Scientist: The target is phosphatidylinositol-4-phosphate 5-kinase from an unclassified Campylobacter, possibly just one domain of it.

Target sequence: MIPYNEDYQIYGIKREFYPNGSLKSELSYKTGRPDGISREFYENGHVYEESRYKNGLETEKFVTFYPVDSIQIEGEKLNGNFVGSFKEYYENKQLENEANFNKNGKKRR

Starting nanobody, numbered sequentially: QVQLQESGGGLVQAGGSLRLSCAASGNPYKTYKLGWYRQAPGKEREFVAAISRTGIINYADSVKGRFTISRDNAKNTVYLQMNSLKPEDTAVYYCASLSGVYWGQGTQVTVSS

A model of the two together, with the target as the first chain:
């Protein structure tokens, strides 16, 4: 399940599986690097994280979930660093933490 | 309700190795994905490596092939094995939850030429 381009670099979606055969991760690749949408899954098949990559580094919006499909964290990254708005929730969906990160990735709270 | 405690920094000659540790405590879902960041004087903090509880790993290009991140879930501890160190790797290294809510205090790594 590893696609390649003309230069034999990883291109497309790389998938990994738990030993029981359920999907563990989907990672998009271009030019041998993570690029595009990525997902990591709990063993029960629910999503743990959806994130985006550019040239191998996390960028733009990401979200994580508890195993029961409720949002845990939503935030944003640039070149792998936290930027902008960040929110973290309890499993019961109430806001637990909120922060903003400046252009240098430093937490403001 | 998460604490991150780094150790293992120090002074090393170029070409040498160091192993950093980060002991995390608290809610395991808040420490599900942990990472290492570094900041050299006068520079912006940059991502180094991250690992999830299930072992999904990411590296910055500048350290790929030289650094290895690993995790012991029973101890909730993350390790960064740094090989073939260069003066450019000199920085304070921070362990962080990828939520961004919790950071360690940092450990200094100095690589002499």
């Amino acid at each position: 399940m590893i696609p390649y381009n003309e230069d034999y670099q990883i291109y497309g979606i790389k998938r990994e599986f738990y030993p029981n055969g359920s999907l563990k991760s989907e990672l998009s690749y271009k030019t041998g690097r993570p690029d595009g949408i990525s997902r990591e899954f709990y063993e029960n098949g629910h999503v743990y994280e959806e994130s985006r990559y550019k040239n191998g580094l996390e960028t733009e919006k990401f979200v994580t979930f508890y195993p029961v499909d409720s949002i845990q964290i939503e935030g944003e990254k640039l070149n792998g660093n936290f930027v902008g708005s960040f929110k973290e929730y309890y499993e019961n969906k109430q806001l637990e933490n909120e922060a903003n990160f400046n252009k240098n990735g430093k937490k403001r709270r | 309700q998460v604490q991150l405690q780094e150790s293992g920094g120090g002074l090393v000659q170029a070409g040498g190795s160091l192993r950093l540790s980060c002991a995390a405590s608290g809610n395991p879902y808040k420490t599900y994905k942990l990472g290492w960041y570094r900041q050299a004087p006068g520079k912006e903090r940059e991502f180094v490596a991250a690992i999830s509880r299930t072992g999904i790993i990411n590296y910055a290009d500048s350290v790929k092939g030289r650094f290895t991140i690993s995790r012991d879930n029973a101890k909730n501890t993350v390790y960064l094995q740094m090989n073939s160190l260069k003066p450019e790797d000199t920085a304070v290294y921070y362990c962080a939850s990828l939520s961004g809510v919790y950071w360690g205090q940092g450990t200094q790594v100095t690589v002499s030429s």

Colleague: Every structure and binding outcome here is computed rather than measured.

Scientist: If the binder carried V101I, would its predicted binding get stronger?

Colleague: No, it would stay about the same. In CDR3, either side chain rests against the target's Phe86, though the mutant loses a backbone hydrogen bond to target Lys107. The extra carbon seems to add little, and the starting design remains the reference.

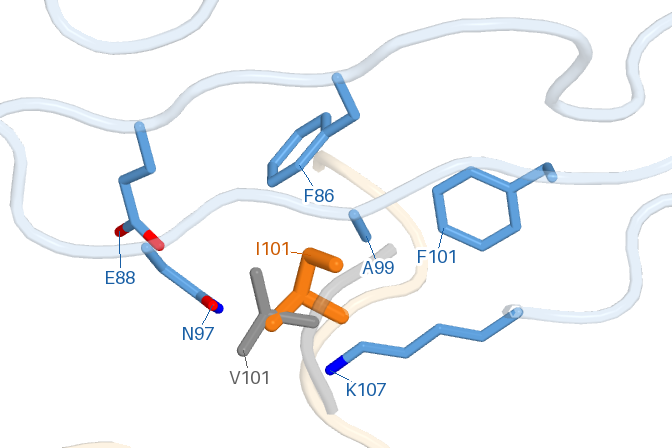
V101I near target Phe86 and Lys107, with the old side chain gray, the new one orange and target residues blue. Throughout, dashed lines are the polar contacts of just the one model drawn; the text follows the consensus of the predictions, so the two can differ.

Scientist: Tell me whether the S52E mutant gains or loses affinity.

Colleague: Neither; predicted affinity is essentially unchanged. Ser52 in CDR2 hydrogen-bonds to the target's Glu40. Glutamate instead reaches target Tyr18 and forms a salt bridge with target Lys24. The binder shifts, and its Lys33 swaps target Glu49 and Glu58 for Glu40. Gains and losses may cancel, and Ser52 stays.

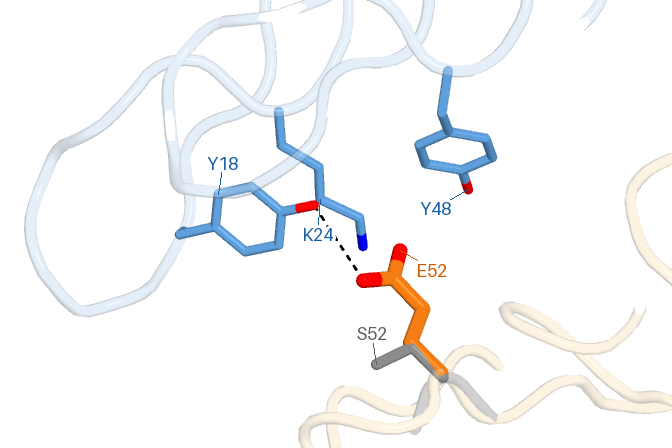
S52E with target Tyr18, Lys24 and Tyr48, the old binder laid onto the new pose.

Scientist: How do Y29T, N58W and S99I together change binding?

Colleague: They erode it in the prediction. In CDR1, Thr29 hydrogen-bonds to the target's Gln72 but gives up the tyrosine's packing against Tyr42, Tyr66 and Pro67. In CDR2, Trp58 adds target Pro34 while losing a hydrogen bond to Tyr53. In CDR3, Ile99 leaves target Phe86 for Tyr48 and Thr64, and the pose moves. Losing the aromatic ring may be costly, but no substitution can be blamed individually.

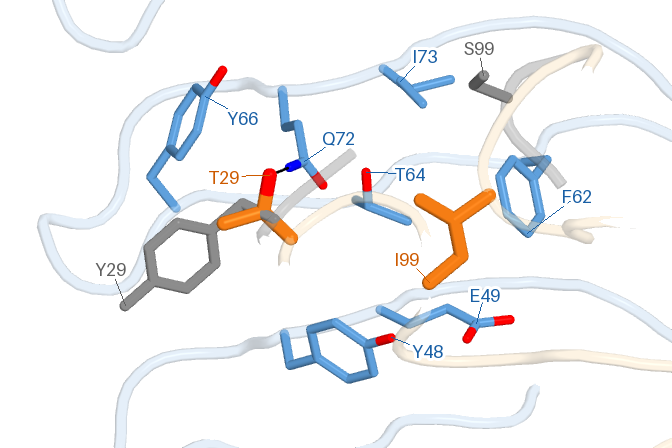
S99I and Y29T with target Tyr48, Thr64, Tyr66, Gln72 and Ile73.

Scientist: Is the L98I mutant worse at binding than the reference?

Colleague: No, it is predicted to be equivalent. Leu98 in CDR3 only grazes the target's Phe62, Lys77 and Phe82, and isoleucine grazes the last two. Such loose contact probably cannot distinguish the isomers, so leucine stays.

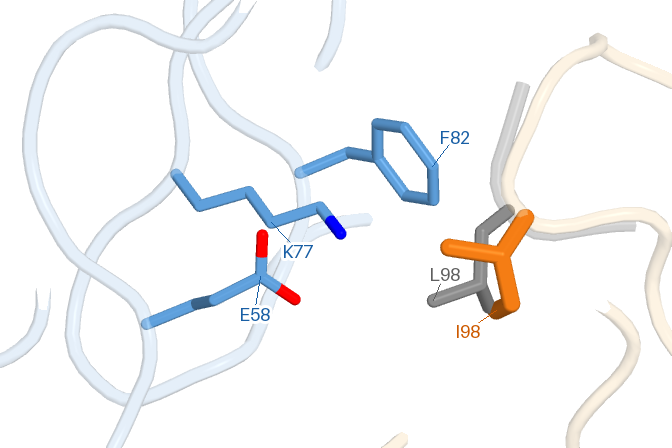
L98I with target Glu58, Lys77 and Phe82.

Scientist: Do K33R, N58L and V101L together make the binder less effective?

Colleague: Yes, less effective by prediction. In the reference, Lys33 in CDR1 pairs with the target's Glu49 and Glu58, Asn58 hydrogen-bonds to target Tyr53, and Val101 lies against target Phe86. The mutant cannot be placed reliably, so there are no trustworthy new contacts to explain the decline.

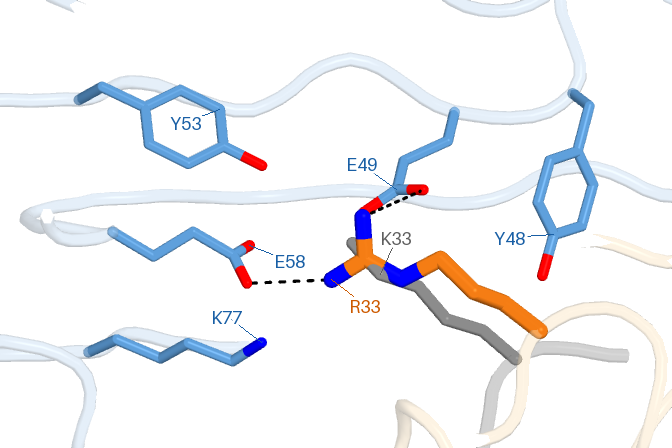
K33R with target Tyr48, Glu49, Tyr53, Glu58 and Lys77.

Scientist: Would N58L alone leave the binder binding any differently?

Colleague: Yes, it is expected to bind more strongly. Leucine gives up the hydrogen bond to the target's Tyr53 but packs against both that ring and Pro34, a surface that plausibly suits a nonpolar side chain. Meanwhile, binder Ile56 gains contact with target Lys24, and binder Lys33 moves away from the like-charged target Lys77, at the price of its bridge to Glu58. This mutant becomes the reference.

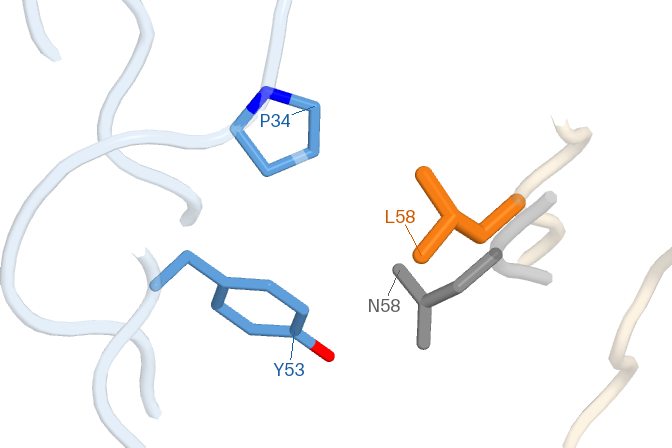
N58L with target Pro34 and Tyr53.

Scientist: If that reference carried K33R, would binding get stronger?

Colleague: No, it is predicted to weaken. Lys33 lies along the target's Tyr48 and forms a salt bridge with Glu49. Arginine loses both and pairs with target Glu40. The charge is the same, so the longer reach and broader tip are probably what fit poorly.

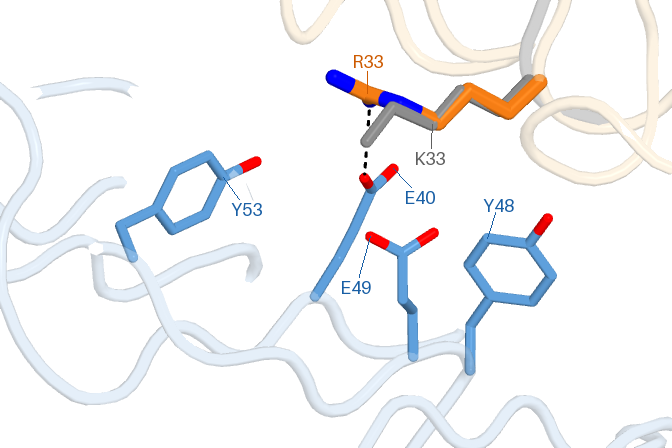
K33R with target Glu40, Tyr48, Glu49 and Tyr53.

Scientist: Does the L98R mutant gain or lose affinity?

Colleague: It loses predicted affinity. Leu98 now packs against the target's Ile73. Arginine instead meets target Phe62 and bridges to Glu49 and Glu58, but comes close to the positive Lys77. Binder Ser99 also loses its backbone hydrogen bond to that lysine. Repulsion and disturbed CDR3 contacts may outweigh the new salt bridges.

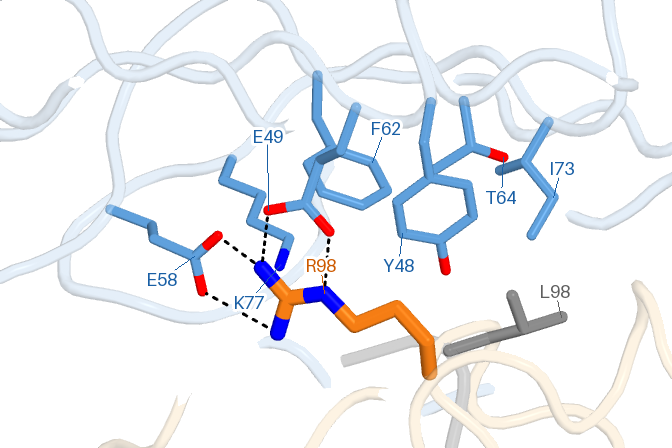
L98R with target Glu49, Glu58, Phe62, Ile73 and Lys77.

Scientist: What does Y102E do to binding?

Colleague: It erodes predicted binding. Tyr102 in CDR3 rests against the target's Glu88 and hydrogen-bonds to it, whereas glutamate finds no lasting partner. Placing one carboxylate near another is a likely cause.

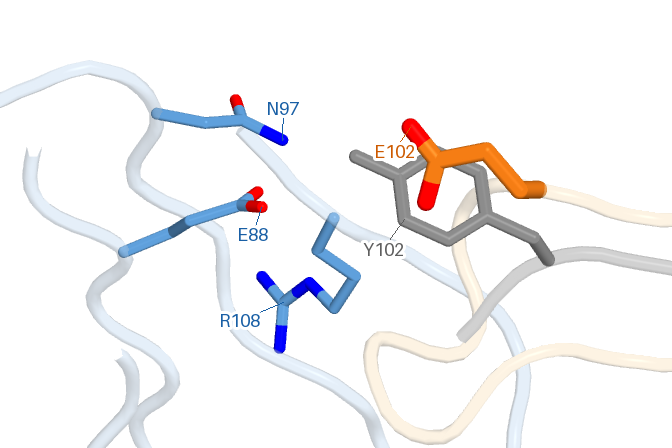
Y102E with target Glu88, Asn97 and Arg108.

Scientist: Is the mutant with Y32K, L98F and G100E worse than the reference?

Colleague: Yes, it is predicted to be far worse. It removes the CDR1 ring that packs against the target's Tyr42 and Tyr48, enlarges the side chain next to target Ile73, and puts a charge where binder Gly100 brushes target Phe82. No dependable binding arrangement emerges, so which change matters most is unclear.

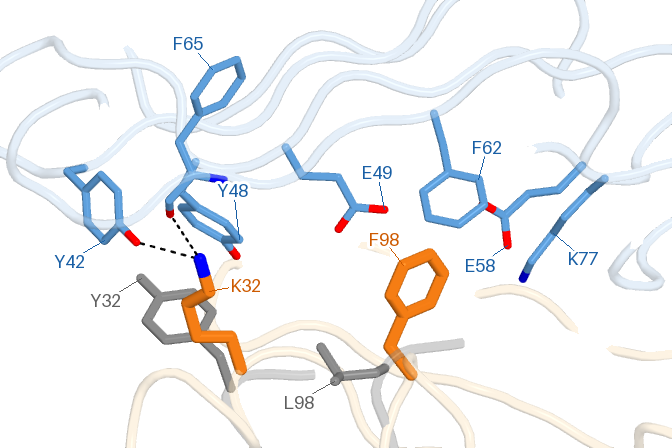
Y32K and L98F with target Tyr42, Tyr48, Glu49, Phe62 and Lys77.

Scientist: Does S52G make the binder less effective?

Colleague: Yes, much less effective in the model. Glycine cannot replace the serine's hydrogen bond to the target's Glu40 and makes no stable contact. Binder Ile56 also comes off target Lys24. Glutamate was tolerated here while finding other partners, so the trouble may be leaving this position with none, perhaps with a floppier CDR2 as well.

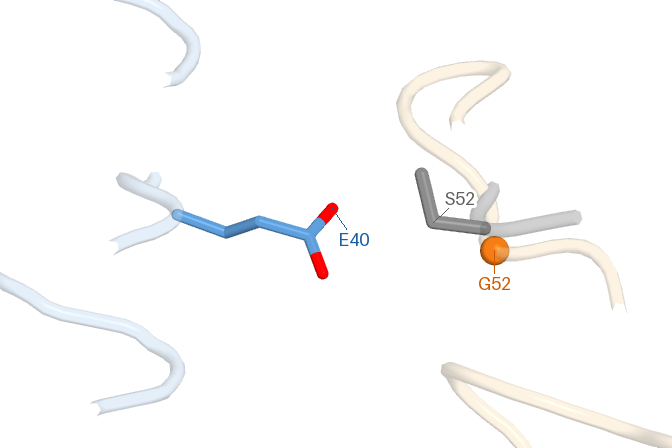
S52G with target Glu40.

Scientist: Would Y29R, Y32L and Y102R together make it bind any differently?

Colleague: Yes, far more weakly by prediction. The binder's Tyr29 covers target Tyr42, Tyr66 and Pro67, its Tyr32 meets Tyr42 and Tyr48, and its Tyr102 meets Glu88. None of the replacements holds a contact, and the binder repositions. That suggests the rings matter collectively, without showing the share of each.

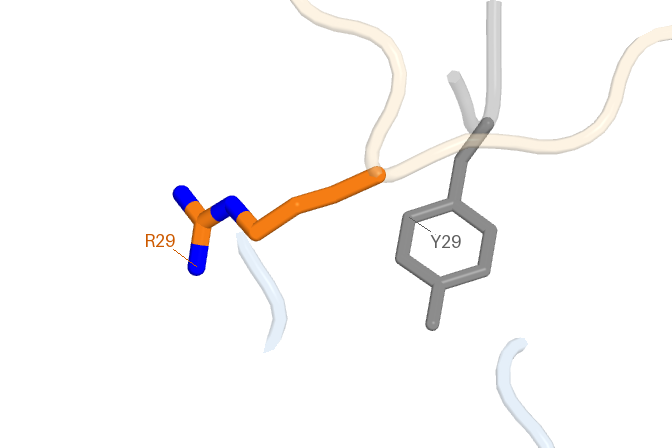
Y29R, with the old binder laid onto the new pose and no target residue close enough to draw.

Scientist: If the binder carried T54S, would its binding get stronger?

Colleague: Yes, it is predicted to strengthen. In CDR2, both residues pack against the target's Tyr18 and Lys24, hydrogen-bond to Lys24 through their backbone, and hydrogen-bond to Glu40. Only a methyl group is removed, and the contacts do not explain the gain. This mutant is the new reference.

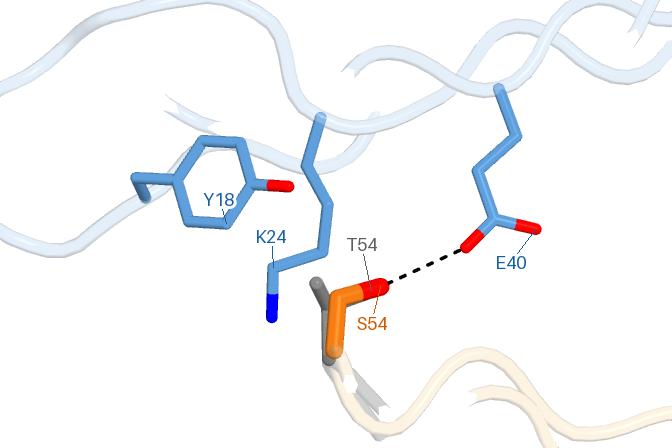
T54S with target Tyr18, Lys24 and Glu40.

Scientist: Tell me whether S52T gains or loses affinity.

Colleague: It loses affinity in the prediction. Threonine keeps a hydroxyl, yet only skims the target's Glu40, where serine made a hydrogen bond. Binder Ser54 also loses its bond to Glu40 and its packing against target Lys24. The added methyl may unsettle the surrounding loop.

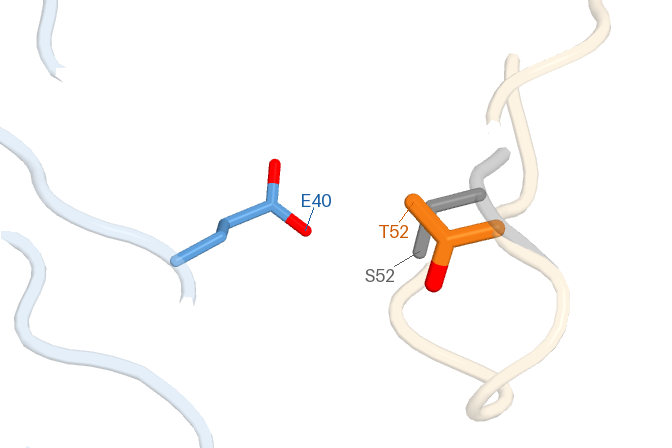
S52T with target Glu40.

Scientist: How does L58V change binding?

Colleague: It leaves predicted binding about as is. Leucine packs against the target's Tyr53, while the shorter valine just brushes Tyr53 and Leu27. Close packing here is apparently dispensable, so the earlier gain may have owed something to removing asparagine. The reference keeps leucine.

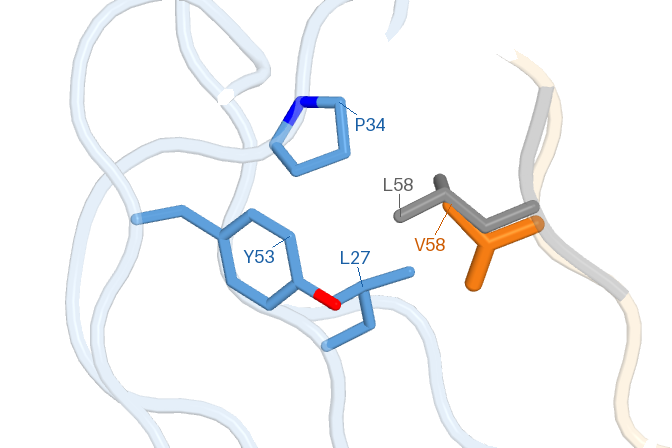
L58V with target Leu27, Pro34 and Tyr53.

Scientist: Is the mutant combining L58V, G100S and Y102F worse than the reference?

Colleague: No, it is predicted to be better. Val58 again brushes the target's Tyr53. Ser100 hydrogen-bonds to target Glu88, where glycine only grazed Phe82. Phe102 has no persistent contact, but the tyrosine in this reference was only lightly touching target Glu88 and Asn97. In the framework, binder Tyr37 gains target Gly80 and Asn81, and Phe47 gains Leu57. Since L58V alone was neutral, the CDR3 pair probably contributes, though neither substitution is isolated. All three carry forward.

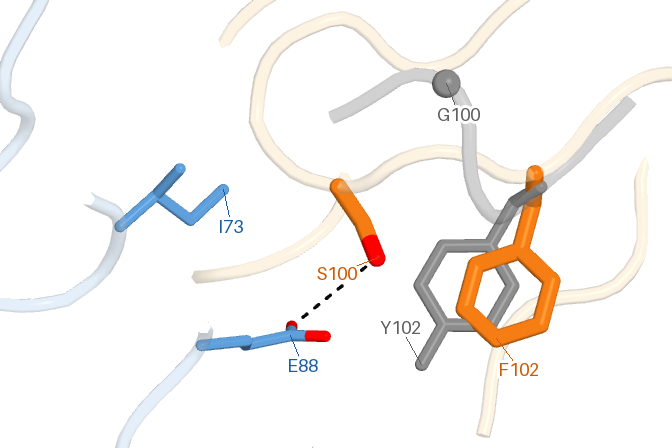
G100S and Y102F with target Ile73 and Glu88, the old binder laid onto the new pose.

Scientist: Do K33R, S52T and S100G together make the binder less effective?

Colleague: Yes, predicted binding falls sharply. Arg33 keeps the bridge to the target's Glu49 but leaves Tyr48. Thr52 does hydrogen-bond to target Glu40 this time, while Gly100 loses the bond to Glu88. The pose shifts, and binder Tyr37 and Arg45 let go of target Asn81. K33R and S52T were each unfavorable alone, so the decline cannot be pinned on losing Ser100.

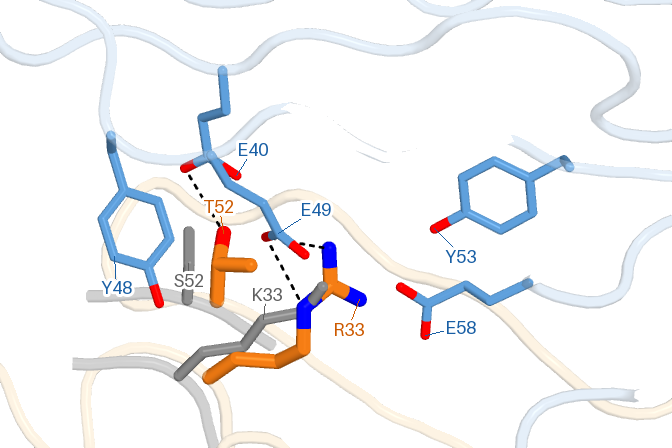
K33R and S52T with target Glu40, Tyr48, Glu49, Tyr53 and Glu58.

Scientist: Which design comes out best overall?

Colleague: The one carrying T54S, N58V, G100S and Y102F relative to the start. It is predicted to bind far better than the starting nanobody, with a confidently modelled interface.

Final sequence: QVQLQESGGGLVQAGGSLRLSCAASGNPYKTYKLGWYRQAPGKEREFVAAISRSGIIVYADSVKGRFTISRDNAKNTVYLQMNSLKPEDTAVYYCASLSSVFWGQGTQVTVSS

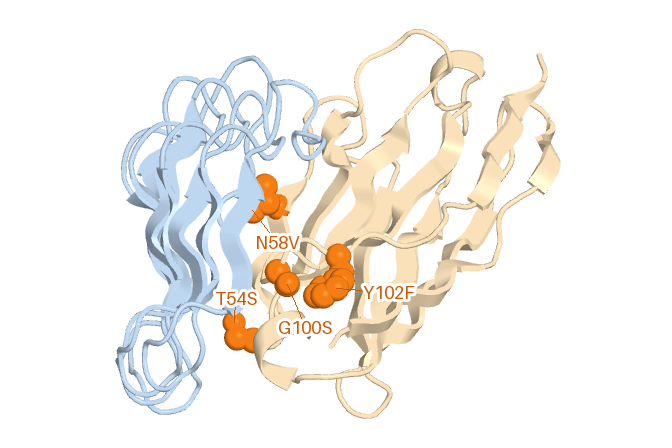
The whole final complex, with the target pale blue, the binder pale orange and side chains that differ from the start as orange spheres.

Scientist: What does this target want from a binder?

Colleague: In CDR1, the predictions favor tyrosines at 29 and 32 against the target's Tyr66, Pro67, Tyr42 and Tyr48, although these were only replaced in combinations. They favor lysine at 33, lying along target Tyr48 and pairing with Glu49. Binder Lys30, never varied, bridges to target Glu88 and Glu96.

In CDR2, they favor serines at 52 and 54, both hydrogen-bonding to target Glu40, with Ile56 packed nearby. Position 58 does well with leucine or valine near target Tyr53.

In CDR3, they favor aliphatic side chains at 98 and 101, near target Phe82 and Phe86, and, as a pair, serine at 100 bonding to target Glu88 with phenylalanine at 102. The binder's framework residues Tyr37, Arg45 and Phe47 extend the interface to target Gly80, Asn81 and Leu57.

The predictions disfavor arginine at 33 or 98, glycine or threonine at 52, glutamate at 102, and stripping out the aromatic rings together. Although the target offers many glutamates, a new salt bridge does not by itself improve predicted binding, and small side chains that preserve neighboring contacts tend to fare better.